Antibody variants against secondary thiamine-phosphate synthase

Target, a bacterial secondary thiamine-phosphate synthase enzyme: MQEFSLSTPAEGFIDITGKVNEALSASGIKNGICLVFVPHTTAGVTINENADPAVVTDMLAAFSLLVPDIAYRHQEGNSPAHIKASLVGSSVSLPVINGTMRLGTWQGIYFCEFDGPRRRRVCVSFVGG

Starting antibody Fv, with VH and VL each numbered sequentially: VH: QVQLQESGPGLVKPSETLSLTCTVSGFPIGPDMYHWVRQAPGKGLEWLGVILDYGSHNYNTPFTSRLTISVDTSKNQFSLKLSSVTAADTAVYYCARWDDRFNAHWGQGTLVTVSS VL: EIVLTQSPDFQSVTPKEKVTITCRASQSVGKHLHWYQQKPDQSPKLLIKHATTLLSGIPSRFSGSGSGTDFTLTINSLEAEDAATYYCQQSLEEPITFGQGTKLEIK

Co-folded model of the target and the binder:
Amino acid sequence: MQEFSLSTPAEGFIDITGKVNEALSASGIKNGICLVFVPHTTAGVTINENADPAVVTDMLAAFSLLVPDIAYRHQEGNSPAHIKASLVGSSVSLPVINGTMRLGTWQGIYFCEFDGPRRRRVCVSFVGG
Amino acid sequence: QVQLQESGPGLVKPSETLSLTCTVSGFPIGPDMYHWVRQAPGKGLEWLGVILDYGSHNYNTPFTSRLTISVDTSKNQFSLKLSSVTAADTAVYYCARWDDRFNAHWGQGTLVTVSS
Amino acid sequence: EIVLTQSPDFQSVTPKEKVTITCRASQSVGKHLHWYQQKPDQSPKLLIKHATTLLSGIPSRFSGSGSGTDFTLTINSLEAEDAATYYCQQSLEEPITFGQGTKLEIK
Repeated sequence: MQEFSLSTPAEGFIDITGKVNEALSASGIKNGICLVFVPHTTAGVTINENADPAVVTDMLAAFSLLVPDIAYRHQEGNSPAHIKASLVGSSVSLPVINGTMRLGTWQGIYFCEFDGPRRRRVCVSFVGG
Repeated sequence: QVQLQESGPGLVKPSETLSLTCTVSGFPIGPDMYHWVRQAPGKGLEWLGVILDYGSHNYNTPFTSRLTISVDTSKNQFSLKLSSVTAADTAVYYCARWDDRFNAHWGQGTLVTVSS
Repeated sequence: EIVLTQSPDFQSVTPKEKVTITCRASQSVGKHLHWYQQKPDQSPKLLIKHATTLLSGIPSRFSGSGSGTDFTLTINSLEAEDAATYYCQQSLEEPITFGQGTKLEIK
């Protein structure tokens, strides 16, 4: 397992594909599965388009509408972030073939921050096979 | 109630290795950022490097060839070794912990003098 | 590497006056800018994190503002105990860097 950290905005998606590629290279794995895990309850990870930044802008705007501002009971006051983190999920997995991640042309791996600014951790694990 | 305390020799001879330990109390070493920072007499603050609890680290560029930071979670300590020291390495050395919301805890600092 | 430049380097001030210290980053750090106070023979004390957030136990006369490249620490009514050196620090990327410091003295 490898780990790295990043500084995040108040809310936003951060393209971590490069950092995951560095972890893959350091692992020496040629074929198998890459697992990316976000060990946080108010942030997540997803695979989505990294070519047009408007896609992320639209997703963030839509998430703010999808998660309504109601009378939440959580005393920290960040229930919308917990909900958004649950909606995107805490991990992604993808095939590794011939030493490369099998991402489509438009796919990037995004760290999804819903309760920043923070210094966050990302775990990357590989299973050979 | 996190407390950090630096310990180690206050005097080191030129060309030798400066070695310091930071003991963390009130909280186990965990998923925070553990730093070393130094301050030469009358000068500003200089970041030396960081280590994570699983041993991942990053060092400031001028120190990459001389600096080793390590962590021992069983003793709740992290440490610094700086090799081939000169008079320019005389400074107050601080250990610090910064959590994910940037709550900062600093040790009291320890003066290390490099002199014959 | 992100260079932080503070202004002024030194200021002699009278109690009850408003004091303003600036920090300029060589590139945007967003809100990842923090302010410390350091008195002689003491470790740095965090006053303000993420540009504007006052830490618990810090007097309300301290405030911070800015984002991106230009940041300000303000002491609205200076007290004698505020004589110290003040540093800005960025945490956007490693290497972590500090400003050169601003020394405040009481007239």

All structures and binding effects described here are predicted by computation, and none has been measured.

1. Problem: VL His32 rests against target Ser7 and hydrogen-bonds to the Thr8 backbone. What does phenylalanine in its place do? Solution: It gives a predicted loss, so the starting design remains the baseline. No reliable binding arrangement emerges. Phenylalanine cannot make the histidine's hydrogen bond, which may matter in this setting.

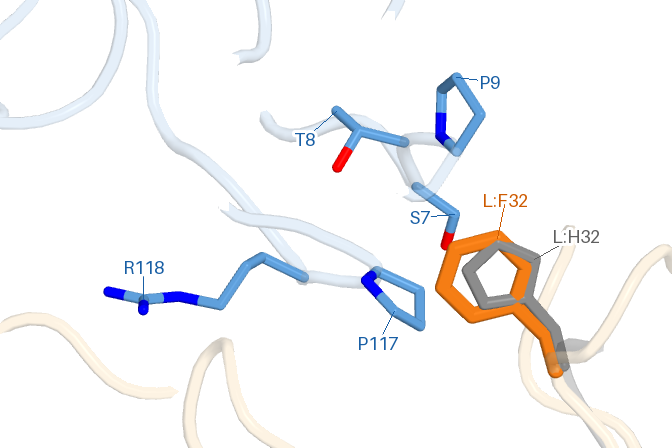
Phenylalanine in place of VL His32, overlaid on the starting pose near target Ser7 and Thr8, with the old side chain gray, the new one orange and target residues blue. Only one of the repeated predictions is pictured each time, with dashes for its possible hydrogen bonds; some don't hold up in repeat predictions, and the text doesn't count them.

2. Problem: VH Met33 only grazes target Ser5 and Arg119. How does glutamate fare there? Solution: The predicted gain is large, and this variant becomes the baseline. VH Glu33 hydrogen-bonds to Ser5 and forms a salt bridge with Arg119. Its carboxylate probably satisfies polar groups that methionine leaves unpaired.

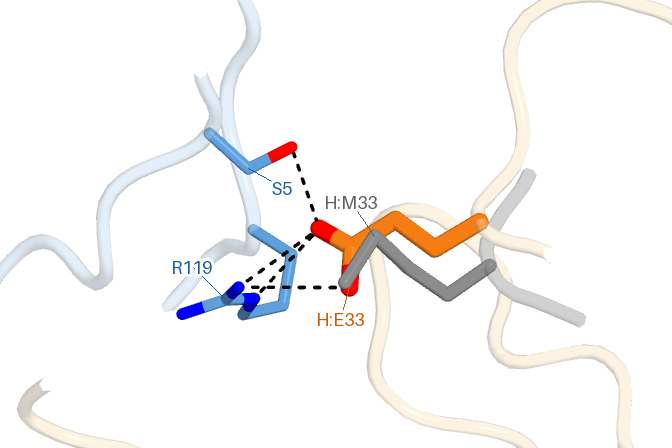
Glutamate in place of VH Met33, with target Ser5 and Arg119.

3. Problem: VH Glu33 pairs with target Ser5 and Arg119, while VH Tyr54 lies against target Met1. What follows from arginine in place of Glu33 and phenylalanine in place of Tyr54? Solution: A large predicted loss follows, with no dependable model of the complex. A positive charge facing Arg119 is a likely cause, though neither change is tested alone.

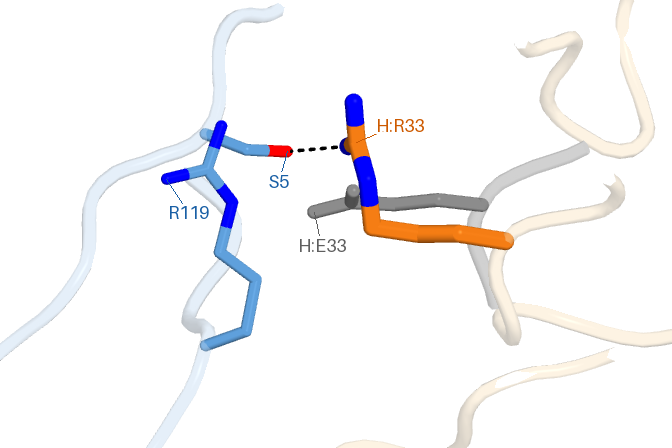
Arginine in place of VH Glu33, with target Ser5 and Arg119.

4. Problem: VH Leu52 touches target Glu3 and Arg121, and VL His50 touches target Pro117. What about glutamate in place of Leu52 and tryptophan in place of His50? Solution: The pair brings a large predicted loss, and the binder's placement is uncertain. Glu3 may repel the glutamate, or tryptophan may be too bulky beside Pro117.

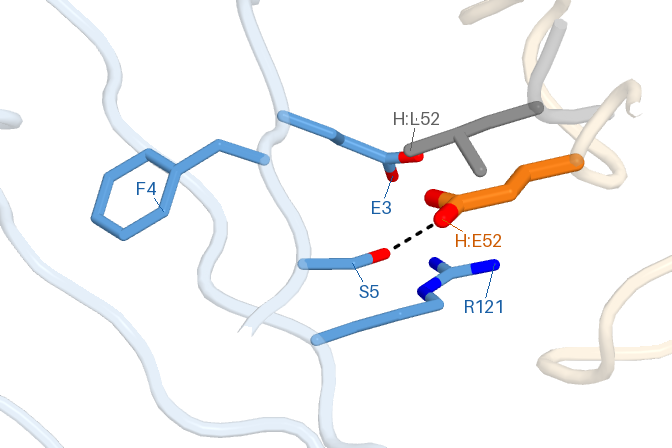
Glutamate in place of VH Leu52, near target Glu3 and Arg121.

5. Problem: VH Leu52 sits against target Glu3 and Arg121, and VH Arg101 leans on target Arg118 despite their shared charge. How do glycine in place of Leu52 and lysine in place of Arg101 compare? Solution: They produce a large predicted loss. The lysine stays against Arg118 and adds a salt bridge to target Glu76, but glycine hardly reaches the leucine's partners. The lost packing plausibly outweighs the new bridge.

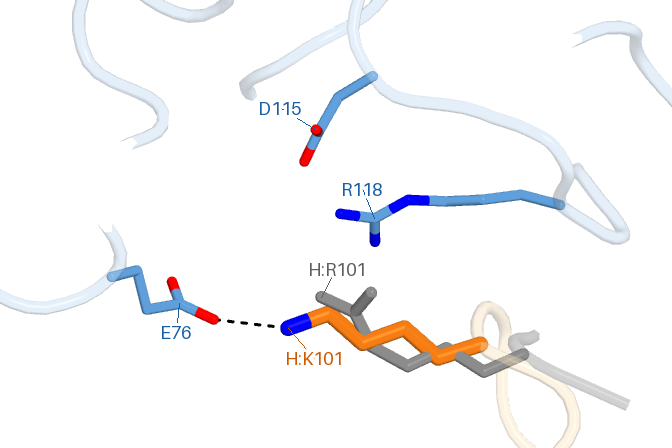
Lysine in place of VH Arg101, with target Glu76, Asp115 and Arg118.

6. Problem: VH Asp53 forms a salt bridge with target Arg121 near the like-charged Glu3, and VL His32 contacts target Ser7 and Thr8. What happens with tryptophan in place of Asp53 and isoleucine in place of His32? Solution: The result is a large predicted loss. The new contacts cannot be read with confidence, but removing the salt bridge may contribute.

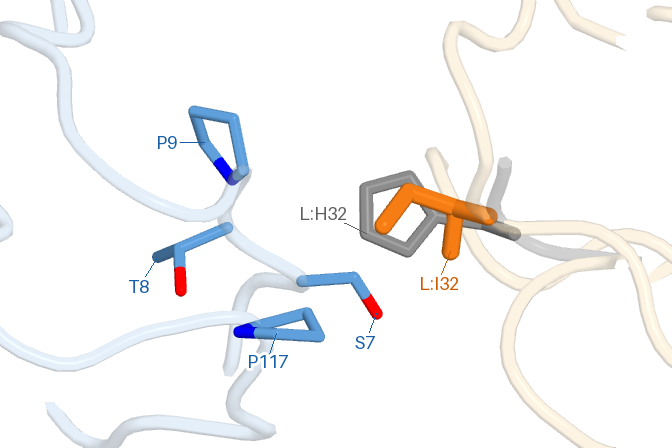
Isoleucine in place of VL His32, near target Ser7 and Thr8.

7. Problem: What is the effect of aspartate alone in place of VH Leu52, which meets target Glu3 and Arg121? Solution: It causes a large predicted loss and leaves no trustworthy pose. Although Arg121 offers an opposite charge, repulsion from Glu3 and the smaller nonpolar surface probably count for more.

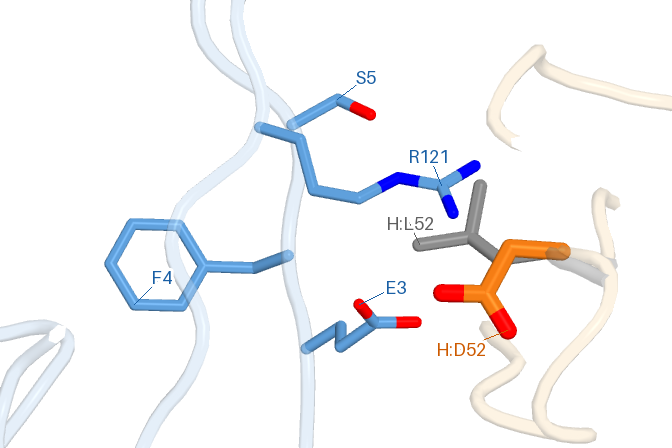
Aspartate in place of VH Leu52, overlaid on the baseline pose near target Glu3 and Arg121.

8. Problem: This variant has threonine in place of VH Leu52, beside target Glu3 and Arg121, and phenylalanine in place of VL His32, beside target Ser7 and Thr8. How does it fare? Solution: It shows a predicted loss. Threonine hydrogen-bonds to Glu3 and touches Arg121, while phenylalanine keeps the histidine's partners. These contacts do not explain the decline.

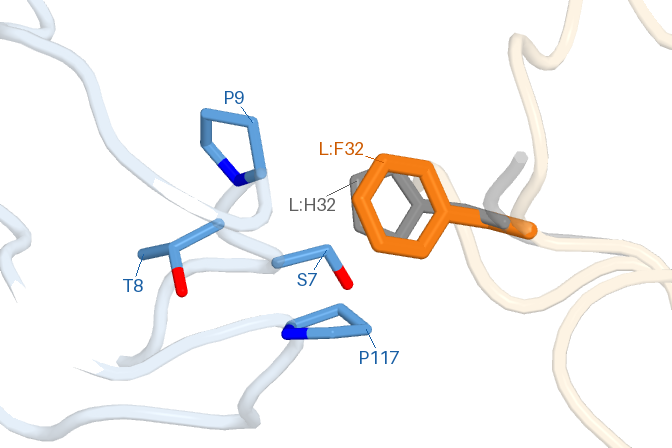
Phenylalanine in place of VL His32, near target Ser7, Thr8 and Pro9.

9. Problem: VH Asp32 makes a backbone hydrogen bond to target Arg121, and VH Ser56 touches target Glu3 and bonds to its backbone. What do tryptophan in place of Asp32 and asparagine in place of Ser56 do? Solution: Predicted binding is about the same, and the baseline stands. The hydrogen bonds persist, and asparagine also reaches target Gln2. VH position 32 probably tolerates the change because it bonds through its main chain.

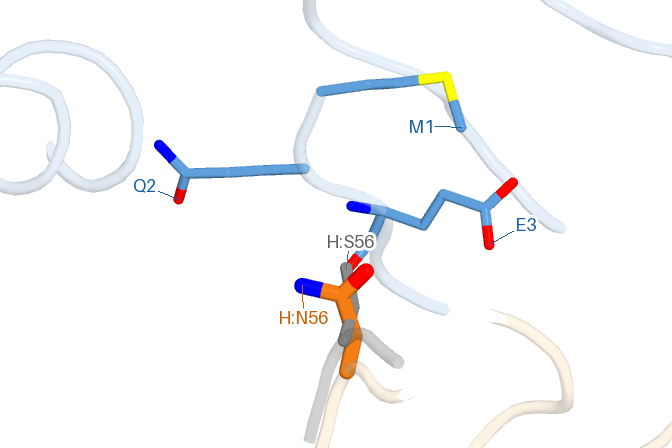
Asparagine in place of VH Ser56, with target Met1, Gln2 and Glu3.

10. Problem: VH Glu33 engages target Ser5 and Arg119, and VL His32 lies along target Ser7 and Thr8. What comes of threonine in place of Glu33 and serine in place of His32? Solution: The predicted loss is large, and the complex has no reliable geometry. Threonine cannot keep the salt bridge and serine offers less surface, so either could be responsible.

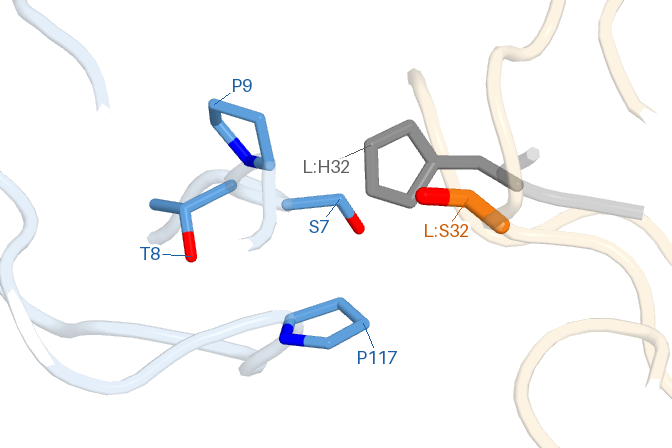
Serine in place of VL His32, near target Ser7 and Thr8.

11. Problem: VH Tyr54 touches target Met1, while VL Ile96 has no consistent partner on the target. What about threonine in place of Tyr54 and phenylalanine in place of Ile96? Solution: Together they give a predicted gain, and both enter the baseline. Threonine touches and hydrogen-bonds to target Glu3, which loses contact with VH Leu52. Phenylalanine settles against target Arg119, and aromatic rings often suit arginine. Either new interaction could account for the gain.

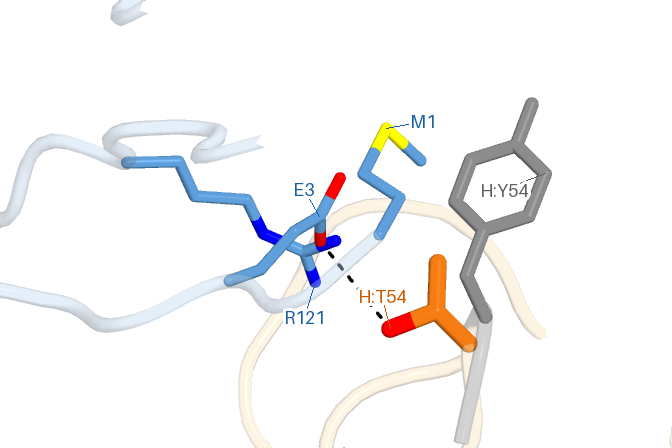
Threonine in place of VH Tyr54, with target Met1, Glu3 and Arg121.

12. Problem: VH Asp100 forms a salt bridge with target Arg118 and bonds backbone to backbone with Arg119, while VL His32 contacts target Ser7 and Thr8. How do glutamine in place of Asp100 and leucine in place of His32 perform? Solution: A predicted loss results. Glutamine keeps only the backbone bond, and leucine reaches only Ser7. The missing salt bridge or Thr8 contact likely costs more than VH Leu52 recovers by meeting target Glu3 again.

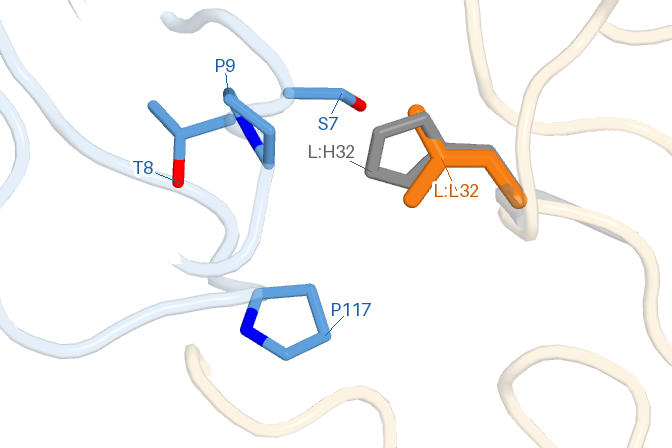
Leucine in place of VL His32, near target Ser7 and Thr8.

13. Problem: VL His32 rests on target Ser7 and Thr8, and VL Ser91 makes a backbone hydrogen bond to Ser7. What happens with alanine in place of His32 and leucine in place of Ser91? Solution: The outcome is a predicted loss. The leucine's backbone bonds to target Ser7 and Arg119, and VH Phe102 gains contact with target Ser7 and Pro117. However, alanine scarcely reaches Ser7, VH Thr54 lets go of target Glu3, and VH Ser56 no longer packs there. These losses seem to dominate.

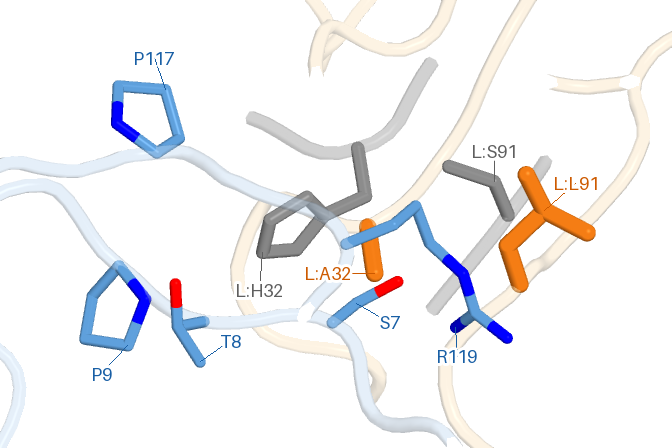
Leucine in place of VL Ser91 and alanine in place of VL His32, near target Ser7, Thr8 and Arg119.

14. Problem: VH Thr54 touches and hydrogen-bonds to target Glu3. What does arginine do in its place? Solution: The prediction is essentially unchanged, so threonine stays. Arginine only brushes Glu3 and forms no salt bridge, which suggests that the threonine's hydrogen bond is dispensable.

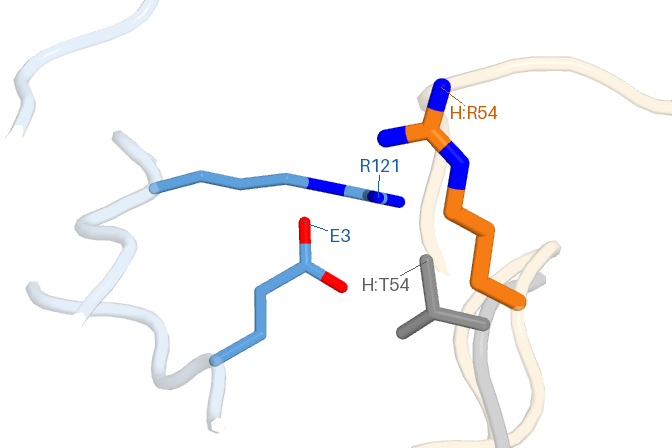
Arginine in place of VH Thr54, with target Glu3 and Arg121.

15. Problem: VL Ser91 bonds through its backbone to target Ser7. How does asparagine compare? Solution: Predicted binding holds level, and serine is kept. The backbone now bonds to target Arg119 as well, while VH Ser56 loses its packing against target Glu3. These shifts may offset each other.

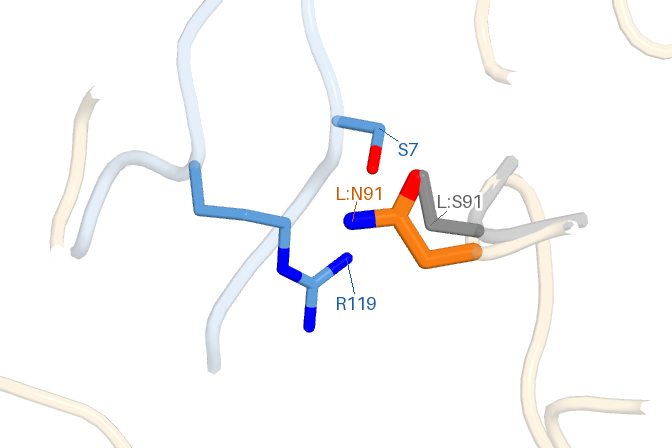
Asparagine in place of VL Ser91, with target Ser7 and Arg119.

16. Problem: VH Trp98 makes no lasting target contact, and VL His32 meets target Ser7 and Thr8. What follows from leucine in place of Trp98 and phenylalanine in place of His32? Solution: A predicted gain carries both into the baseline. Leucine lies against target Arg119, and phenylalanine spans target Ser7, Thr8 and Pro9. VH Leu52 regains target Glu3, and VL Ser91 adds a side-chain hydrogen bond to Ser7. The same phenylalanine accompanies predicted losses in variants 1 and 8, so its effect may depend on its surroundings, or the leucine may compensate for it.

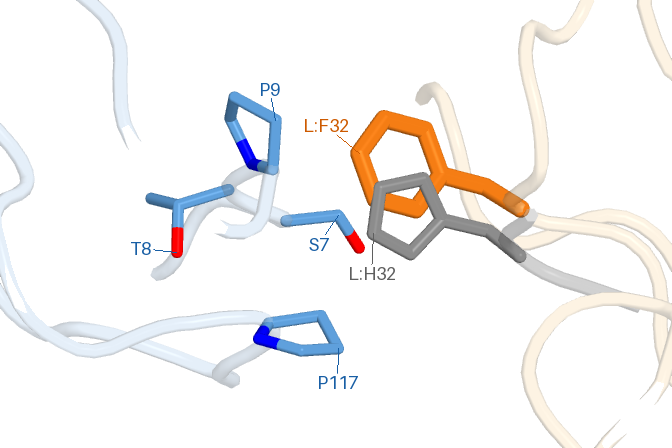
Phenylalanine in place of VL His32, with target Ser7, Thr8, Pro9 and Pro117.

Variant 16 is the best overall, with a large predicted gain over the start. It carries VH Glu33, Thr54 and Leu98, together with VL Phe32 and Phe96.

Final sequence: VH: QVQLQESGPGLVKPSETLSLTCTVSGFPIGPDEYHWVRQAPGKGLEWLGVILDTGSHNYNTPFTSRLTISVDTSKNQFSLKLSSVTAADTAVYYCARLDDRFNAHWGQGTLVTVSS VL: EIVLTQSPDFQSVTPKEKVTITCRASQSVGKFLHWYQQKPDQSPKLLIKHATTLLSGIPSRFSGSGSGTDFTLTINSLEAEDAATYYCQQSLEEPFTFGQGTKLEIK

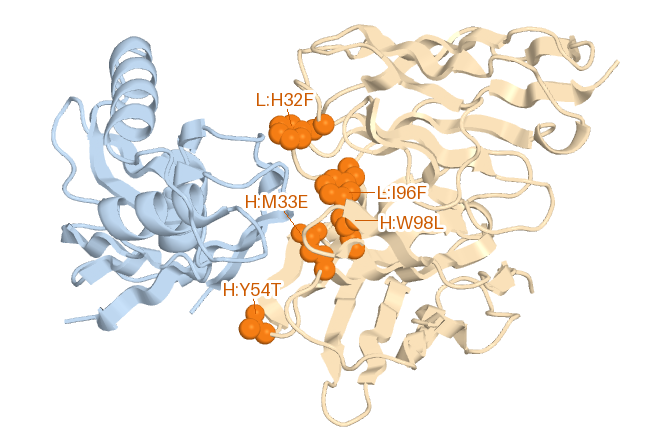
The final complex, with the target pale blue, the binder pale orange and side chains that differ from the start as orange spheres.

The predictions favor acidic side chains facing the target's arginines: VH Glu33 and VL Glu94 at Arg119, VH Asp53 at Arg121, and VH Asp100 at Arg118. The evidence is clearest for VH Glu33, which also bonds to target Ser5. The favored design adds nonpolar packing around Arg119 from VH Leu98, VH Phe102 and VL Phe96, though their separate contributions are unknown.

They also favor leucine at VH 52, against target Glu3 and Arg121, and a ring at VL 32 along target Ser7 and Thr8, histidine or phenylalanine depending on context. VH 32, 54 and 56 and VL 91 tolerate some variation. The predictions argue against acidic or very small residues at VH 52, smaller or nonaromatic ones at VL 32, and giving up the acidic salt bridges, although most of that evidence comes from paired changes.